Student: The target is an exonuclease from unclassified Cryomorphaceae, possibly just one domain of it.

Target sequence: MRHFAVDVETANNRRSSICQIGLVEVLDDRVVPVYSSLVRPPGNAYNYHNIRVHGIQPEDTRNSPTFEDVWPDIAAYFAHTVWAHNAPFDFGCLTATLEYYFLPVPTWKKGCTYRETRMGLKKACEHYGIFLLNHHDALADATACGEVLRRVRLERTPDGLRG

Starting binder: MKKFIVYEFKVSDYKEFAEKVKEVMEELGADFVVLSNVGDKVQVVMGVSSEEIQKKIVERLSEIAEEFLGSSNVETVKFAQ

Here is the predicted structure of the unmutated complex.
Amino acid sequence: MRHFAVDVETANNRRSSICQIGLVEVLDDRVVPVYSSLVRPPGNAYNYHNIRVHGIQPEDTRNSPTFEDVWPDIAAYFAHTVWAHNAPFDFGCLTATLEYYFLPVPTWKKGCTYRETRMGLKKACEHYGIFLLNHHDALADATACGEVLRRVRLERTPDGLRG
Amino acid sequence: MKKFIVYEFKVSDYKEFAEKVKEVMEELGADFVVLSNVGDKVQVVMGVSSEEIQKKIVERLSEIAEEFLGSSNVETVKFAQ
Repeated sequence: MRHFAVDVETANNRRSSICQIGLVEVLDDRVVPVYSSLVRPPGNAYNYHNIRVHGIQPEDTRNSPTFEDVWPDIAAYFAHTVWAHNAPFDFGCLTATLEYYFLPVPTWKKGCTYRETRMGLKKACEHYGIFLLNHHDALADATACGEVLRRVRLERTPDGLRG
Repeated sequence: MKKFIVYEFKVSDYKEFAEKVKEVMEELGADFVVLSNVGDKVQVVMGVSSEEIQKKIVERLSEIAEEFLGSSNVETVKFAQ
């Protein structure tokens, strides 16, 4: 069974305002980045609060693909189990964004590393000894989420390394 | 689309290695870095926007890894475009 982790950043208060997405595959012994893109959100519209959090500005995404452009490149990953750190947020954003572009919404096979750990992402990383620098990049956060998942799975299978 | 690279190192002290890597990444300006380990194998996932910065980072990480083990085994895993 293949597992992936996703993170999205949003440009404003609308759930359909995805402005960055990152995806990784989670293996027993490592995490492998598989996709990263800036995304031009609807109207390229940003709130200052969102910019302050992730540093992505309208000029960074003016010429980026829209989510409608991105989706064909990543839809196949969502045929597998995909995890997010606080999955209701990320999958709510994915759903709303697909709906905005009149794209079919898959039946999500999803997991939530917040639910498994009861910690925010940064605290979970500190707990597991995962060092996360520049915590507001979608690929960085997806990678961190994937590493958290890998550690949770190791706790459930303590019989050692797999070769 | 940003490029991302995965390196693996074998080190004897993950936490001390990770602190030195953090210093290098902050100095050289990597877009992001995520470090984790399985035993003595340390994985470094980084986002870089410049081939010149990437080369400098690899050189510095290899030197740091040698300090901890006397050798390094740096492998690049394929990344998406």

Tutor: All structures and effects on binding here are computed by a model, not measured in a laboratory.

Student: The first variant is F32→K/Q43→H. What do those binder residues touch?

Tutor: F32, on the second strand, rests against target D137, L139 and A140. Q43, on the third, hydrogen-bonds to the backbone of target V31. The variant is a much poorer predicted binder than the starting baseline, with no reliable placement on the target. Putting a charge against a largely nonpolar patch may be costly, though either change could be responsible.

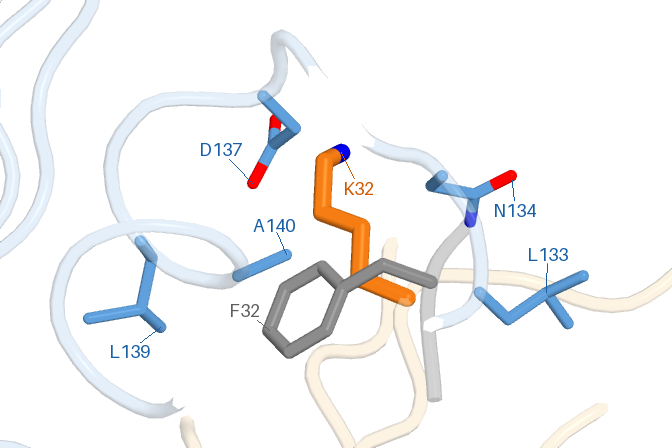
F32→K near target D137, L139 and A140, with the old side chain gray, the new one orange and target residues blue. These views use one predicted model apiece and draw its polar contacts as dashes; the discussion ignores those that don't recur across predictions.

Student: What about K22→M/V38→I?

Tutor: K22, in the binder's first helix, has no consistent contact, and loop residue V38 touches target D29. This variant is expected to be a stronger binder and becomes the baseline. M22 lies against target F131, L132 and L133, while I38 adds target R150. Methionine plausibly suits that hydrophobic stretch better than lysine, though the two changes aren't tested apart.

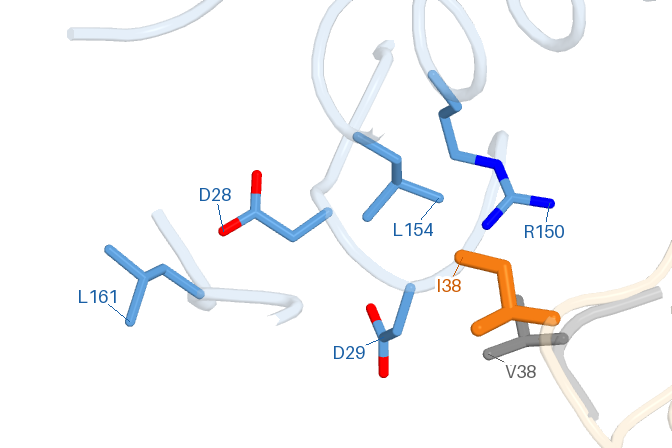
V38→I near target D29 and R150.

Student: And K2→M/Y14→A/I38→L?

Tutor: K2 forms a salt bridge with target D137. Y14, in the first helix, hydrogen-bonds to the backbone of target G129 and touches F131. I38 meets target D29 and R150. The result is a far poorer predicted binder that the model cannot dock with confidence. Methionine cannot form the salt bridge, nor alanine tyrosine's hydrogen bond, which may explain it.

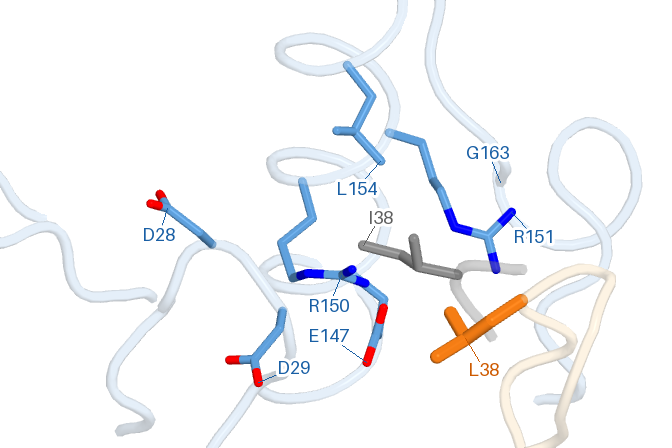
I38→L near target D29, R150 and R151.

Student: How does F32→L/L35→F/F79→S fare?

Tutor: F32 covers its patch around target L139. L35 shares a backbone hydrogen bond with target F131 and leans against it, while F79 has no regular contact. We expect a much weaker binder, and its position is uncertain. Leucine may underfill the patch, or phenylalanine may crowd target F131.

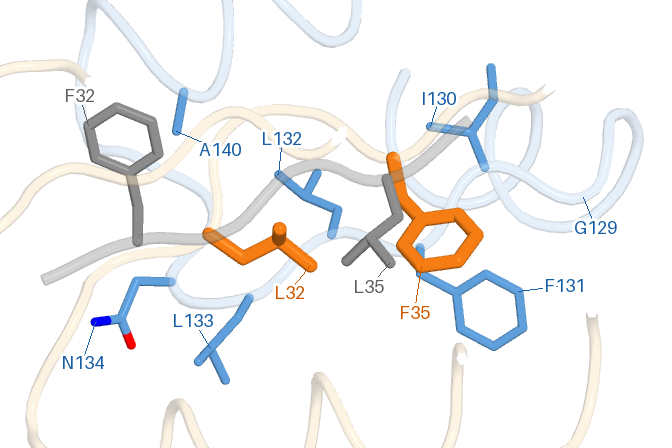
F32→L/L35→F near target F131, L133 and A140, with the variant laid onto the earlier design's pose.

Student: Next is F4→W/L35→I/T76→I.

Tutor: F4, on the first strand, touches target P33 and L139. L35 pairs with target F131, and T76 makes no lasting contact. This is a better predicted binder, so all three changes carry forward. W4 also reaches target S36, I35 keeps leucine's contacts, and I76 stays off the interface. The larger ring may cover more surface, and beta-branched isoleucine may steady the strand.

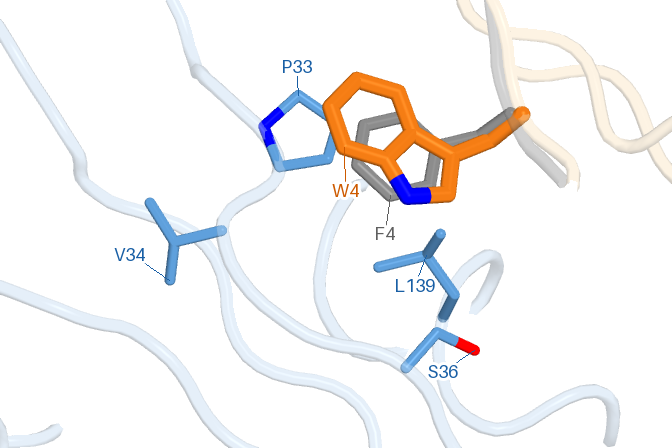
F4→W near target P33, S36 and L139.

Student: What happens with E19→F/F32→V?

Tutor: E19, in the first helix, lies against target F131, and F32 still covers its patch. Together the changes give a far poorer predicted binder. F19 doesn't hold the F131 contact, and V32 touches target N134, D137 and A140 but misses L139. Valine is probably too short to replace the ring.

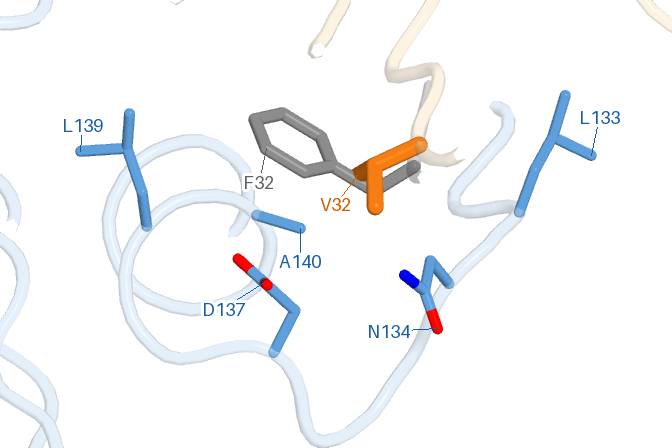
F32→V near target N134, D137, L139 and A140.

Student: And A18→F/K41→E?

Tutor: A18 sits against target F131, while K41, on the third strand, has no stable contact. The variant is expected to be a much weaker binder. Neither new residue engages the target, and binder Y14 and E19 lose their contacts too. A bulky ring at 18 may push the helix away from target F131.

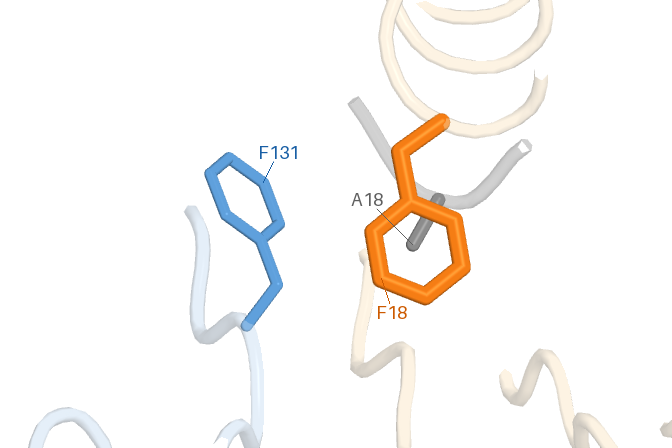
A18→F near target F131.

Student: What does V33→A/I38→L do?

Tutor: V33 touches target L133 and shares a backbone hydrogen bond with it, and I38 meets target D29 and R150. Here we get a better predicted binder, the new baseline. A33 keeps both interactions, L38 shifts to target R30, and binder Y14 settles against target G129. However, binder S36 and N37 lose hydrogen bonds to target E147 and R151, so the contacts don't clearly explain the gain. Leucine at 38 also appeared in an earlier variant, whose setback probably came from its other changes.

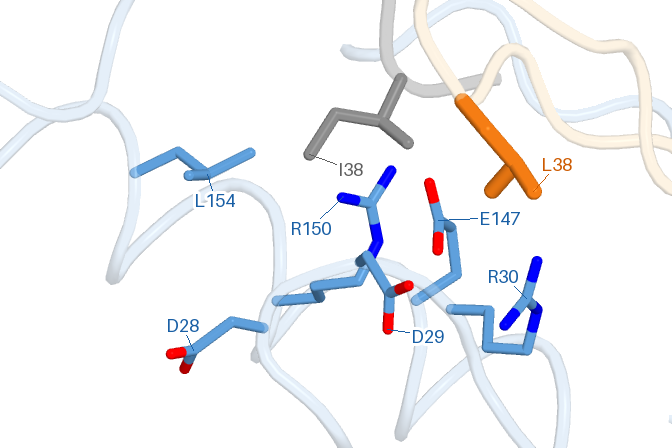
I38→L near target D29, R30 and R150.

Student: How about F32→W/L38→G?

Tutor: F32 lies on target D137, L139 and A140, and L38 on target R30. This one is a poorer predicted binder. W32 keeps the patch and adds a hydrogen bond to D137, but G38 only grazes target D29 and R150, and binder W4 loses target V34, Y35 and S36. The lost packing may outweigh the new bond.

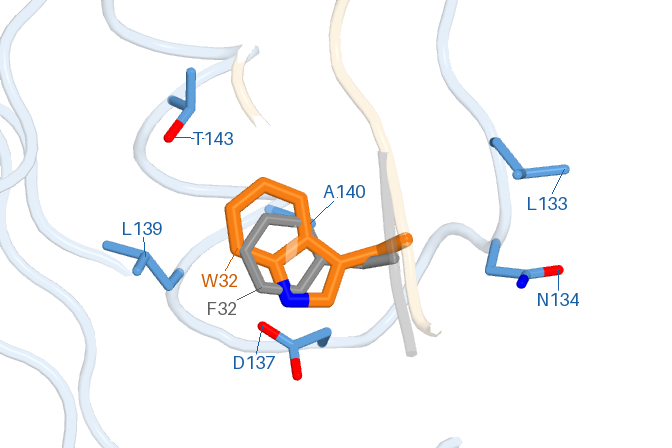
F32→W near target D137, L139 and A140.

Student: Then K20→R/S36→N/Q43→S?

Tutor: Binder K20 has no dependable contact, S36 touches target E147, and Q43 bonds to the target V31 backbone. A weaker binder is expected. R20 stays uninvolved, and N36 gains hydrogen bonds to target E147 and R151. But S43 loses the V31 bond, presumably being too short, and binder V6 and L38 come away from target P33 and R30.

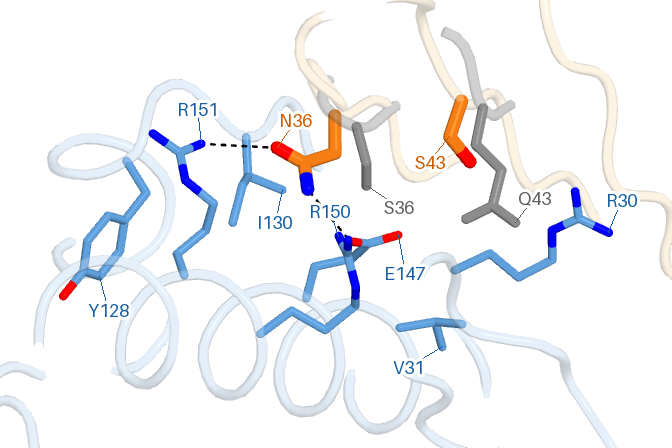
S36→N/Q43→S near target V31, E147 and R151.

Student: What about K2→S/Q43→V/F79→M?

Tutor: K2 pairs with target D137, Q43 bonds to target V31, and F79 has no regular partner. That makes a much poorer predicted binder. None of the new residues holds a contact. Losing both the salt bridge and the hydrogen bond is the likely cause.

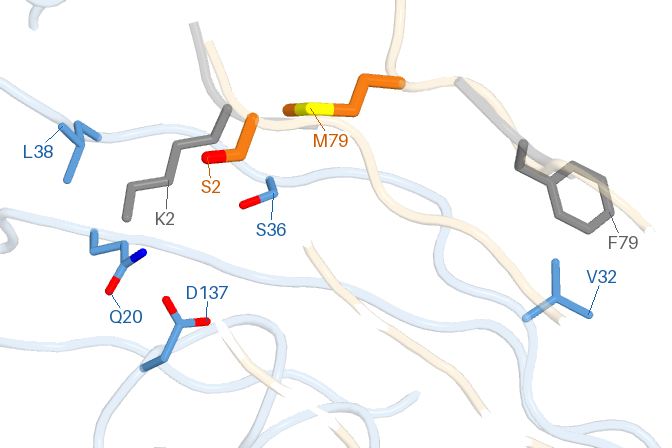
K2→S/F79→M with target Q20, S36 and D137.

Student: And E19→P/V45→P/F79→I?

Tutor: E19 touches target F131, V45 on the third strand touches target P33 and T143, and F79 has no steady partner. The model expects a far weaker binder. P19 still meets F131 and I79 finds target R30, but P45 loses P33. Proline lacks a backbone NH, so it may distort both helix and strand.

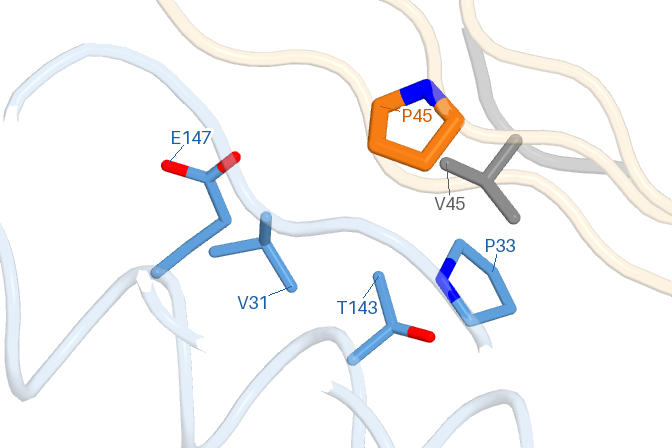
V45→P near target P33 and T143.

Student: Where does E26→K/V45→Y land?

Tutor: E26, in the first helix, touches target L133, and V45 sits against target P33 and T143. It is a much poorer predicted binder. K26 keeps its contact, and Y45 hydrogen-bonds to target E147 and the V31 backbone. Yet position 45 and binder V6 both lose target P33, and W4 loses target V34 and Y35. Tyrosine may wedge the binder's sheet away.

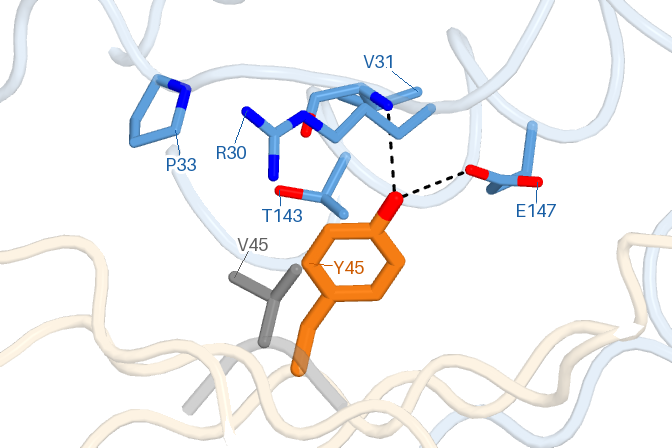
V45→Y near target V31, P33, T143 and E147.

Student: What of Y14→H/L38→E/F79→M?

Tutor: Y14 bonds to target G129 and rests against it and F131. L38 touches target R30, and F79 has no consistent contact. This is expected to be a much weaker binder. E38 forms a salt bridge with target R150, but H14 and M79 hold no contact, and binder Q43 loses its bond. The new charge pair apparently cannot offset those losses.

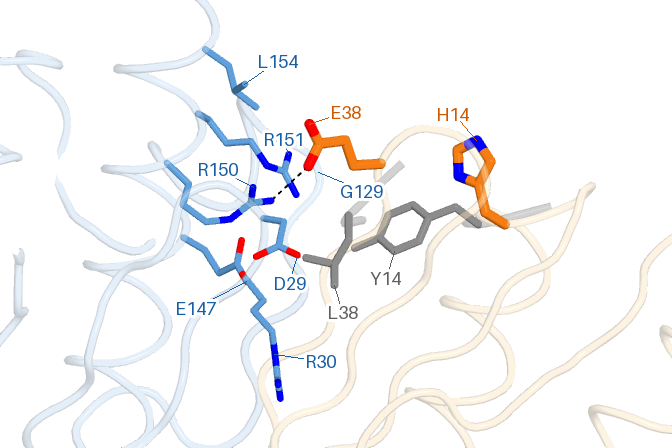
Y14→H/L38→E near target G129, R30 and R150.

Student: And K15→E/L38→I?

Tutor: K15, in the first helix, only brushes target F131, and L38 lies against target R30. The variant is a poorer predicted binder. E15 remains peripheral, I38 returns to target D29 and R150, and binder S36 and N37 regain hydrogen bonds to target E147 and R151. Leucine's position may be preferable, although the charge reversal at 15 could also matter.

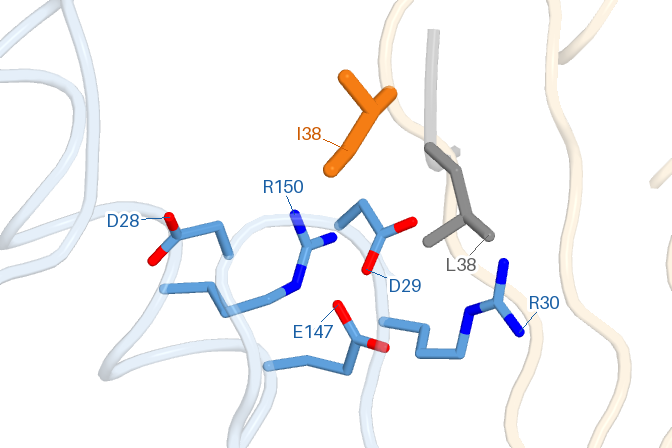
L38→I near target D29, R30 and R150.

Student: Which design is best overall?

Tutor: The baseline carrying F4→W/K22→M/V33→A/L35→I/V38→L/T76→I. It is a far better predicted binder than the start, with a confidently modelled interface.

Final binder: MKKWIVYEFKVSDYKEFAEKVMEVMEELGADFAVISNLGDKVQVVMGVSSEEIQKKIVERLSEIAEEFLGSSNVEIVKFAQ

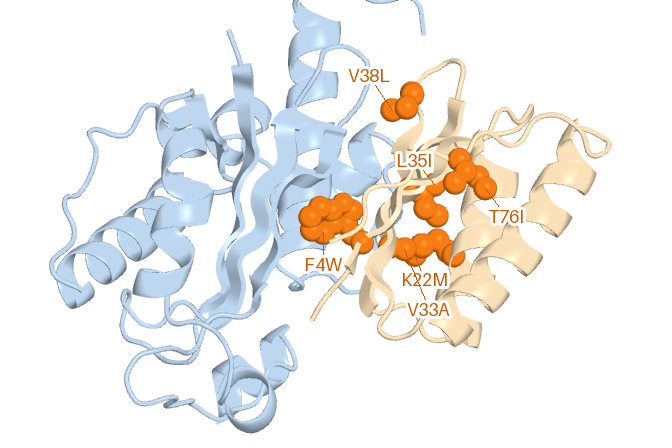
The final complex, with the target pale blue, the binder pale orange and side chains that differ from the start as orange spheres.

Student: So what does this target want from a binder?

Tutor: The predictions favor a strand that pairs, backbone to backbone, with target F131 and L133, using alanine at binder position 33 and isoleucine at 35. Beside it, the helix covers the same stretch with tyrosine at 14, a small residue at 18 and methionine at 22.

They also favor nonpolar cover for target P33, L139, A140 and T143, from the binder's W4, F32 and compact valines at 6, 34 and 45. Around that, binder K2 pairs with target D137, Q43 bonds to the target V31 backbone, and L38 rests on target R30.

Since every variant combines changes, individual preferences are inferred. Still, the predictions argue against replacing F32, adding bulk at 18 or 45, putting proline in the helix or sheet, and giving up the polar contacts of K2, Y14 and Q43. Extra hydrogen bonds to target E147 and R151 repeatedly appear in poorer predicted binders, so they seem a bad trade for close packing.